User: Here are a bacterial RelE/ParE family toxin, from a type II toxin-antitoxin system, and a 71-residue minibinder.

Target: MQIQFITPASQEFLAAIDFYEAQAPGLGEEFIFDVEGSLKLLADFPNLGSRGPAGTRRIHLHRFPYSLVYRFETDLLWIIAVEHQRRRPGFWMDRV

Starting design: MLTKEEVAEILEIIVRKAEKSSPEEIEKLLEILHEILMEVEENPNPPDPAEMIILIYRAKLKIKRILKEKQ

A model of the two together, with the target as the first chain:
């Protein structure tokens, strides 16, 4: 299973890392660990996330108020958004 | 194409260089990291692309901390 970020999702990931590291030293690394753990789960269990619109699925991070919005086809999984829980639902819909 | 191992080696070199660099030189190293990230994201079939992006973000975080300590 290959996992890729679309560009807007990688930008959201980087912004969240910077935000948390600014809050406390090392907190950005903890955010990276949380995302990395979720990606490992999705590599083994791509159907784990809750179904959403346009063939997407969503999985919540363990520690942080973020979800990964993704789609998968055959052997490729795309991260569509790194979504903060307070953002307007479906803000990423024009990406699909 | 750069492999994950080649990217990791390049990133290690950049981090070690940043430790011995001025803030201005570190800003240039951050520009290099951005270019590597662009290449990985623009490759339609890169090896382990999420894993490579994570490696790059970790290196960027380390270098930004080094820069902050020198300012």
């Amino acid at each position: 299973m290959q996992i890729q970020f679309i560009t807007p999702a990688s930008q959201e990931f980087l912004a969240a890392i910077d935000f948390y590291e600014a809050q406390a030293p090392g907190l950005g690394e903890e955010f990276i660990f949380d995302v990395e753990g979720s990606l490992k789960l999705l590599a083994d269990f791509p159907n784990l996330g809750s179904r959403g619109p346009a063939g997407t699925r969503r999985i919540h991070l363990h520690r942080f108020p973020y979800s990964l919005v993704y789609r998968f086809e055959t052997d490729l999984l795309w991260i569509i958004a790194v979504e903060h829980q307070r953002r307007r639902p479906g803000f990423w819909m024009d990406r699909v | 194409m750069l492999t994950k191992e080649e990217v990791a080696e390049i990133l290690e070199i950049i981090v070690r260089k940043a430790e011995k660099s001025s803030p201005e030189e570190i800003e240039k190293l951050l520009e290099i990291l951005h270019e590597i990230l662009m290449e990985v994201e623009e490759n339609p079939n890169p090896p382990d692309p999420a894993e490579m992006i994570i490696l790059i973000y970790r290196a960027k975080l380390k270098i930004k901390r080094i820069l902050k300590e020198k300012q």

How does the binder sit?

Reply: Its third helix lies across the target's helices and reaches a strand. Binder Pro49, Ala50 and Ile53 meet target strand residues Ile3 to Phe5, while binder Ile54, Tyr57 and Leu61 cover a patch around target Phe13, Leu14 and Ile17. Binder Arg58, Lys64 and Arg65 form salt bridges, and Glu41, on the second helix, hydrogen-bonds to target Ser10. All structures and binding effects here are computed, not measured.

User: Binder Pro46, in a loop, only grazes target Gln2 and Gln4. Can P46A be regarded as beneficial?

Reply: No, it is predicted to be inconsequential. Ala46 makes a backbone hydrogen bond to target Gln2, but this peripheral contact apparently adds little. The starting design remains the incumbent, the best so far, on which each substitution is made.

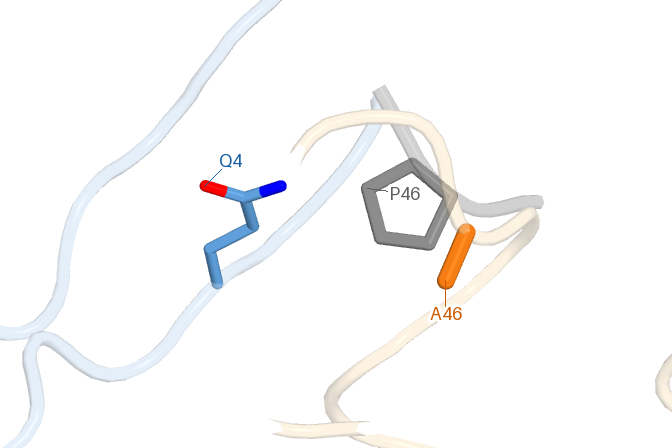
P46A near target Gln4, with the old side chain gray, the new one orange and target residues blue. Here and below, any dashes link polar atoms that lie close in one sampled model; the description keeps to bonds found in a majority of the models.

User: Binder Pro49 rests against target Gln4. Does P49L raise, lower or preserve binding?

Reply: It lowers predicted binding, and no reliable pose emerges. Proline often suits the start of a helix, so leucine may disturb the local shape or crowd the target's strand.

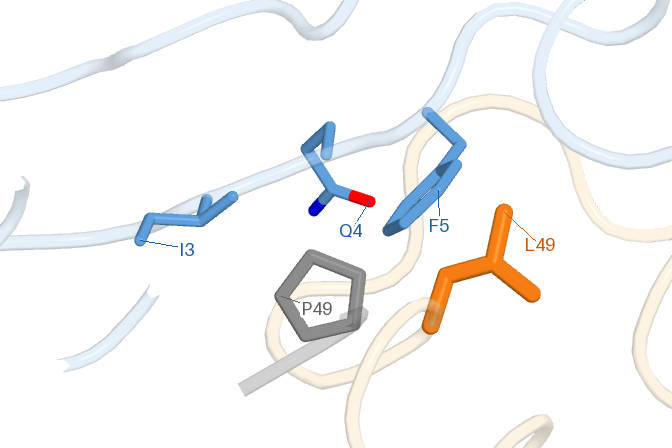
P49L beside target Ile3, Gln4 and Phe5.

User: Binder Leu61 touches target Ile17, Glu21, Gly28 and Glu29. Is L61F likely to hurt the interaction?

Reply: Yes, it likely hurts it badly. The complex cannot be modelled with confidence. A rigid, wholly nonpolar ring may be a poor match for a site bordered by acidic side chains.

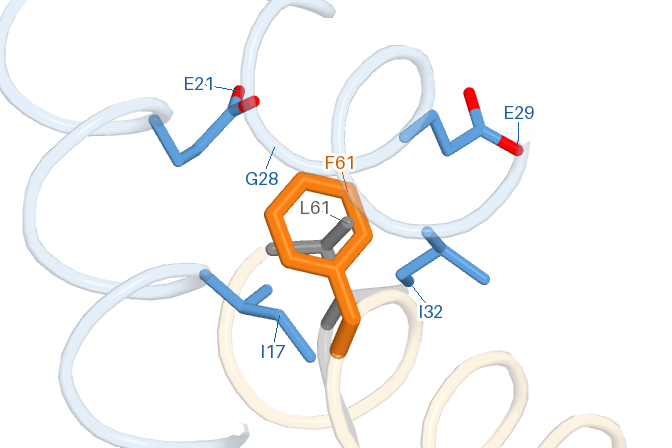
L61F among target Ile17, Glu21, Gly28, Glu29 and Ile32.

User: Binder Arg58 lies against target Glu29 and forms salt bridges with it and Glu36. Would R58L benefit engagement of the target?

Reply: No, the modelled effect is negligible, so it is not kept. Leu58 packs against target Ile32 and Phe33, and binder Tyr57 gains a hydrogen bond to target Ser10. Nonpolar packing plausibly makes up for the lost charge pairs.

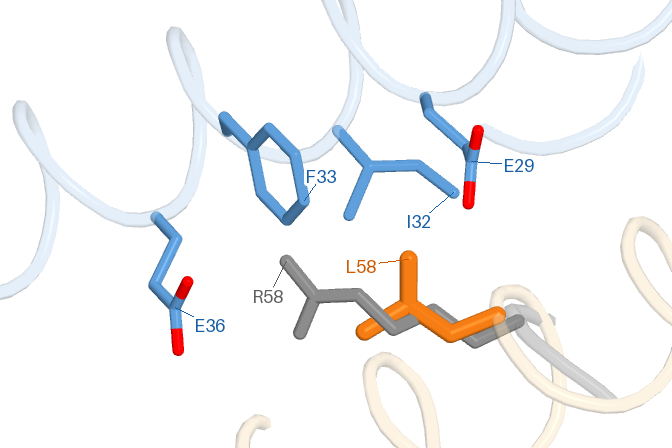
R58L with target Glu29, Ile32, Phe33 and Glu36.

User: Binder Pro44, in the loop, has no lasting contact with the target. Indicate whether P44L raises, lowers or preserves binding.

Reply: It preserves predicted binding, and the incumbent stays. Leu44 just brushes target Gln4, probably too lightly to matter.

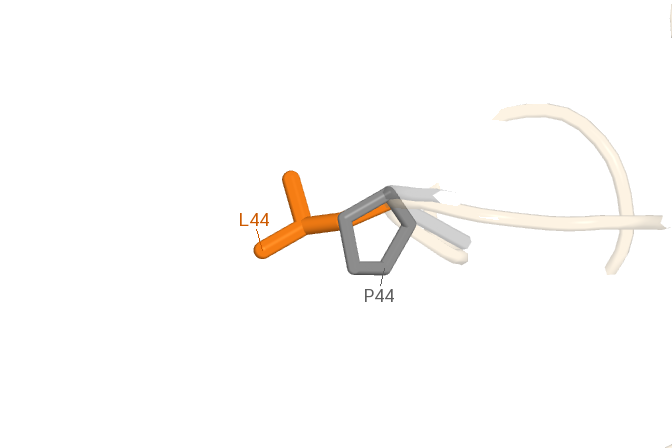
P44L, with no target residue near enough to be drawn.

User: Back at binder Arg58, with its bridges to target Glu29 and Glu36, is R58I likely to hurt?

Reply: Yes, it is predicted to hurt severely, leaving no trustworthy pose. Since leucine is tolerated, lost charge alone cannot explain this. Isoleucine branches right beside the backbone, which may suit the helix less well or put bulk in the wrong place.

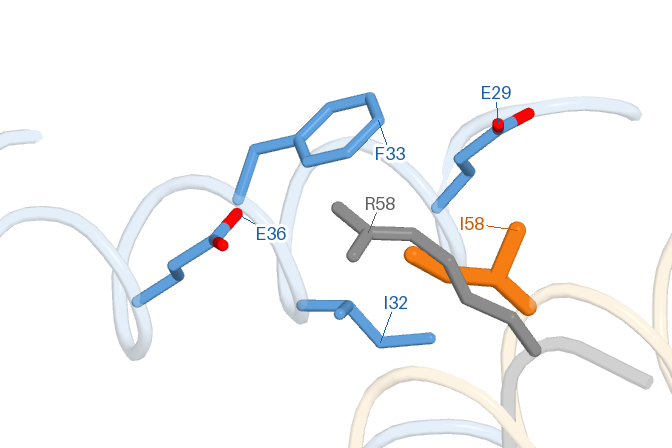
R58I with target Glu29, Ile32, Phe33 and Glu36.

User: Binder Tyr57 hydrogen-bonds to the backbone of target Ser10 and covers Phe13, Leu14 and Ile17. Can Y57P be considered beneficial?

Reply: No, it is computed to make little difference and is not adopted. Pro57 still touches target Leu14 and Ile17. Binder Ile54 gains contacts with target Ile32 and Leu39, while binder Glu41 loses its bond to Ser10. Proline usually strains a helix, so this tolerance suggests that the tyrosine is dispensable, or that its removal offsets the strain.

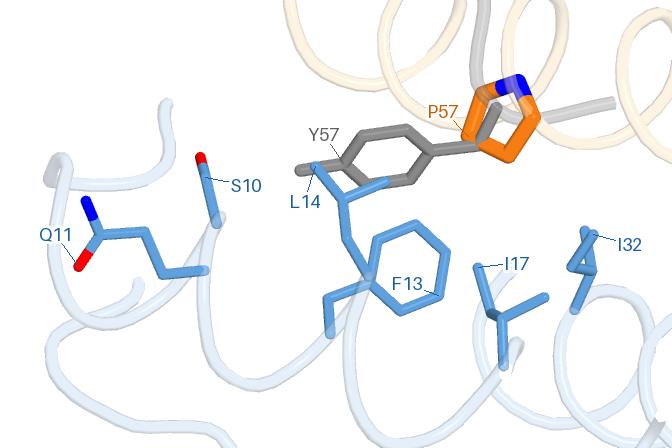
Y57P near target Ser10, Phe13, Leu14 and Ile17.

User: Binder Ala50 sits against target Ile3 and Phe5, sharing a backbone hydrogen bond with Ile3. Does A50E raise, lower or preserve binding?

Reply: It lowers predicted binding sharply, with no dependable pose. The backbones approach closely here, and a longer, charged side chain probably cannot fit among these nonpolar neighbours.

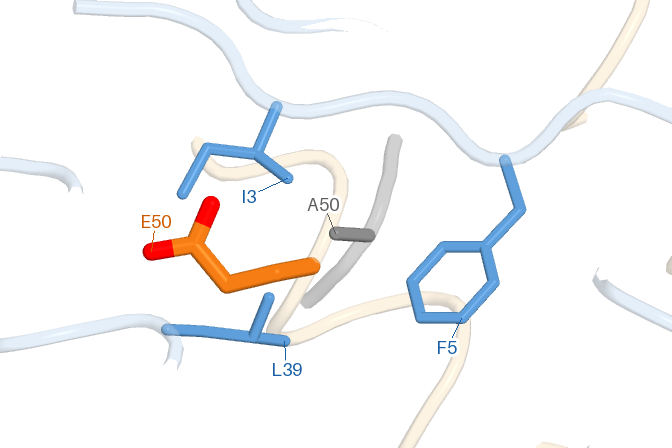
A50E facing target Ile3, Phe5 and Leu39.

User: Is L61Y likely to hurt, given that binder Leu61 contacts target Ile17, Glu21, Gly28 and Glu29?

Reply: No, it should actually help according to the prediction, and this design becomes the incumbent. The pose shifts, placing Tyr61 against target Ile17 and Asp18. Binder Glu41 leaves target Ser10 to pack on Gln4, and both it and binder Asn43 make backbone hydrogen bonds to target Gln2. The contact of binder Pro49 with Gln4 and the bond of binder Ala50 to Ile3 disappear. Tyrosine differs from phenylalanine only by a hydroxyl, which may suit the polar surroundings, though these contacts do not show how.

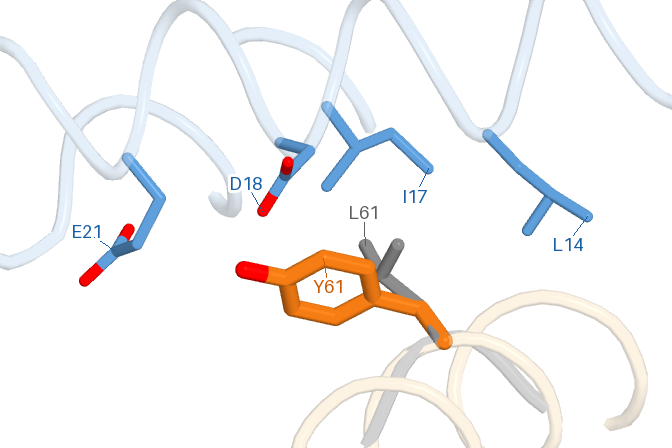
L61Y near target Leu14, Ile17, Asp18 and Glu21, with the old binder laid onto the new pose.

User: In this incumbent, binder Pro46 packs against target Met1. Can P46A be regarded as beneficial here?

Reply: No, it is predicted to be highly detrimental, and no convincing pose is found. The shifted arrangement may rely on proline's packing or stiffness in a way the starting one does not. A substitution that is harmless in one design can be costly in another.

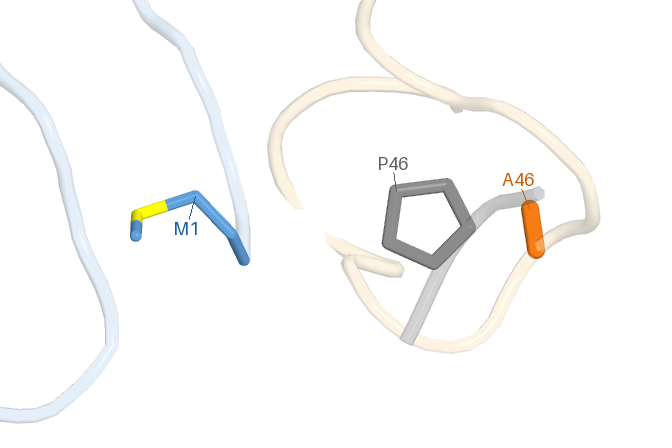
P46A near target Met1, with the variant laid onto the earlier design's pose.

User: Binder Ile54 now touches target Phe13, Ile32, Glu36 and Leu39. Does I54D raise, lower or preserve binding?

Reply: It greatly lowers predicted binding, and the binder cannot be placed reliably. Aspartate would bring a negative charge into a mostly nonpolar pocket next to target Glu36, probably costing packing and adding repulsion.

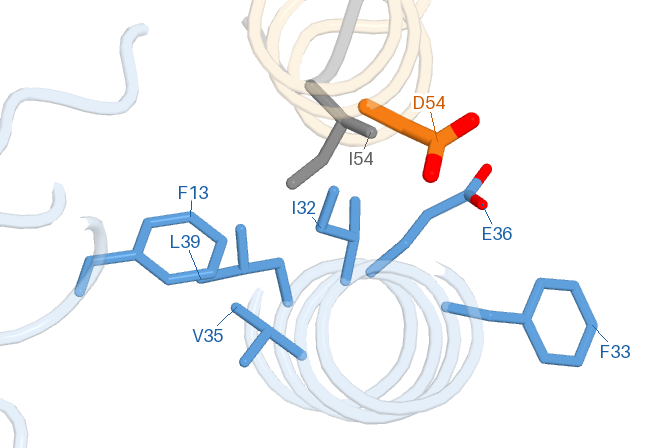
I54D among target Phe13, Ile32, Glu36 and Leu39.

User: Binder Lys60 leans on target Leu14. Is K60R likely to hurt the interaction?

Reply: No, it is predicted to help greatly, giving a new incumbent that carries L61Y+K60R. Arg60 keeps the Leu14 contact and adds a salt bridge to target Asp18, plausibly through its longer reach and broad charged tip. The pose moves again. Binder Glu41 returns to target Ser10, giving up Gln2 and Gln4, and binder Asn43 also releases Gln2. That target residue now takes a backbone hydrogen bond from binder Pro46 and packs with binder Pro49.

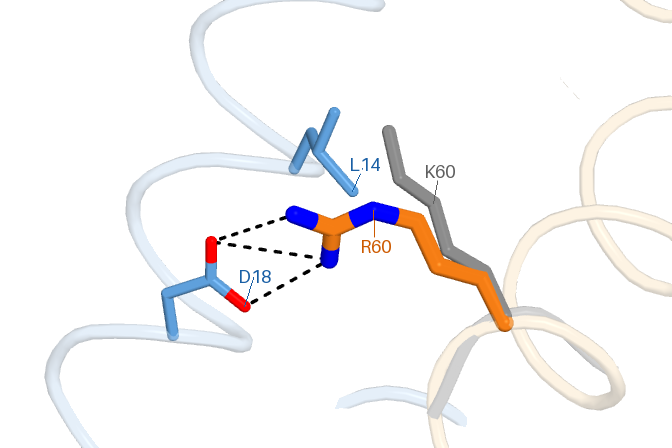
K60R with target Leu14 and Asp18, the old binder laid onto the new pose.

User: Binder Ile54 contacts target Phe13, Glu36 and Leu39 in this pose. Would I54V be beneficial?

Reply: No, it is modelled as detrimental and is not kept. Val54 reaches only Glu36, and the pose shifts: binder Glu41 trades target Ser10 for Gln2 and Gln4, while binder Pro46 and Pro49 lose Gln2. In this design, the shorter side chain may leave too little packing to hold the arrangement.

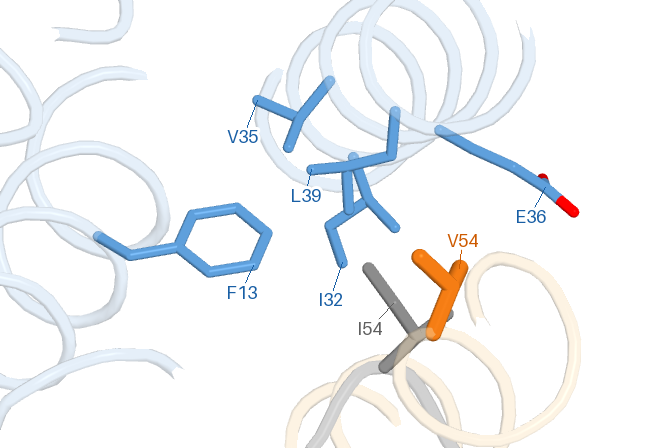
I54V among target Phe13, Ile32, Glu36 and Leu39.

User: Binder Tyr57 bonds to the backbone of target Ser10 and lies against Ser10, Phe13, Leu14 and Ile17. Indicate whether Y57A raises, lowers or preserves binding.

Reply: It raises predicted binding, so Y57A joins the incumbent. Ala57 touches only target Phe13. Binder Glu41 gains packing and a hydrogen bond with target Thr7, and binder Pro46 meets target Gln4, although binder Tyr61 loses a hydrogen bond to the backbone of target Gly26. Removing the ring may let the helix settle more comfortably, without the strain proline would bring.

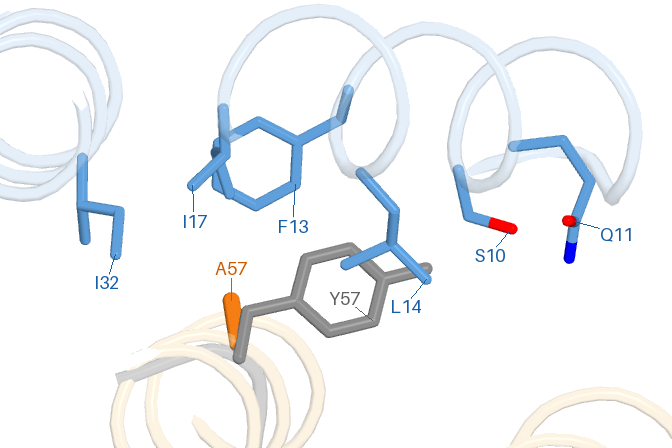
Y57A near target Ser10, Phe13, Leu14 and Ile17.

User: Binder Ile53 nestles against target Phe5 and Phe13. Is I53W likely to hurt?

Reply: Yes, the prediction is that it hurts a great deal. Trp53 keeps Phe5 but touches target Ser10 in place of Phe13, and binder Ala57 picks up target Ile32. The large ring probably cannot take over isoleucine's snug fit between the two phenylalanines.

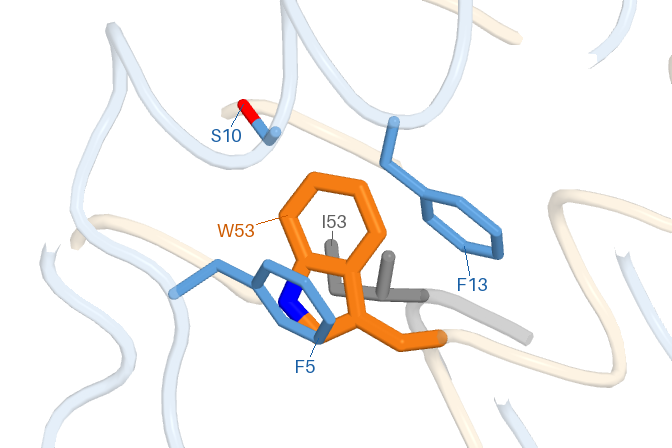
I53W beside target Phe5, Ser10 and Phe13.

User: Binder Arg60 packs against target Leu14 and pairs with Asp18. Can R60N be regarded as beneficial?

Reply: No, it is predicted to be detrimental. Short, neutral Asn60 loses the salt bridge and hardly reaches Leu14, and a new contact between binder Tyr61 and target Ile17 does not compensate. Together with arginine's advantage over lysine, this suggests that reach and charge both matter.

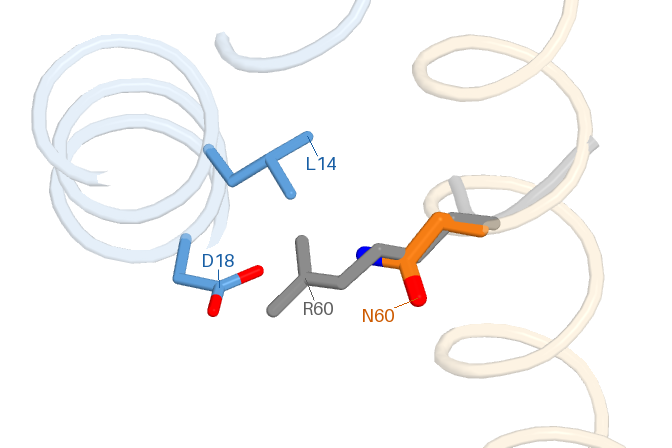
R60N with target Leu14 and Asp18.

User: With Ala57 in place, binder Ile54 still touches target Phe13, Glu36 and Leu39. Does I54V raise, lower or preserve binding now?

Reply: It roughly preserves predicted binding, so the incumbent keeps isoleucine. Val54 again touches only Glu36. The Ala57 design may be seated well enough to tolerate the lost packing, but the contacts do not settle why the cost disappears.

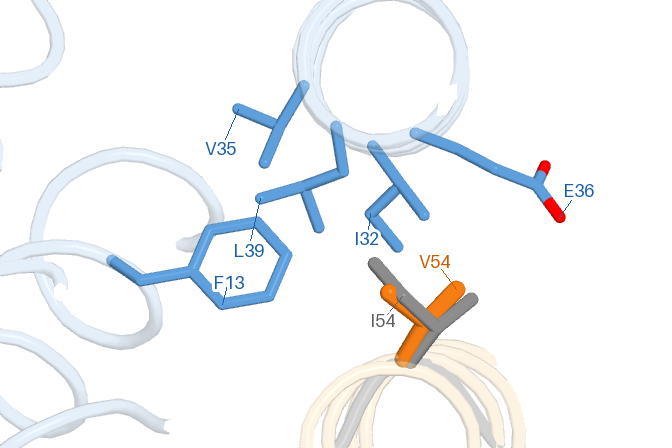
I54V with target Phe13, Ile32, Glu36 and Leu39.

User: Which design is best overall?

Reply: The one carrying Y57A+K60R+L61Y. Its interface is confidently modelled, and it is predicted to bind far better than the starting design.

Final design: MLTKEEVAEILEIIVRKAEKSSPEEIEKLLEILHEILMEVEENPNPPDPAEMIILIARARYKIKRILKEKQ

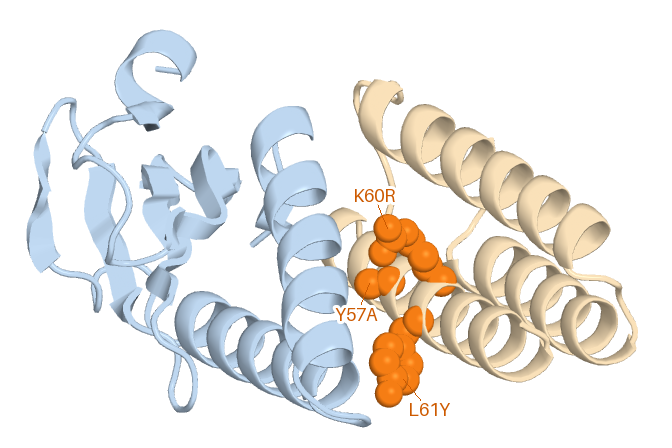
The whole final complex, with the target pale blue, the binder pale orange and the side chains that differ from the start as orange spheres.

User: What does this target want from a binder?

Reply: The predictions favor a helix with compact nonpolar side chains along the middle of the interface. Binder Ala50 lies against target Ile3, bonding backbone to backbone. Binder Ile53 fits against target Phe5 and Phe13, binder Ile54 against Phe13 and Leu39, and a small alanine at 57 also meets Phe13. Valine at 54 is tolerated only in the Ala57 design.

Toward the acidic edge, they favor long or polar side chains. Binder Arg60 rests on target Leu14 and, like binder Lys64, pairs with Asp18. Binder Tyr61 hydrogen-bonds to target Glu21 and packs against Gly28, Glu29 and Ile32. Binder Arg58 bridges to target Glu36, though leucine serves about as well in the starting design. At the other end, binder Glu41 bonds to target Thr7 and Ser10, and binder Pro46 and Pro49 meet target Gln2 and Gln4.

The predictions argue against negative charge at binder positions 50 and 54, tryptophan at 53, isoleucine at 58, asparagine at 60 and phenylalanine at 61. They also favor leaving the prolines at 46 and 49 in place.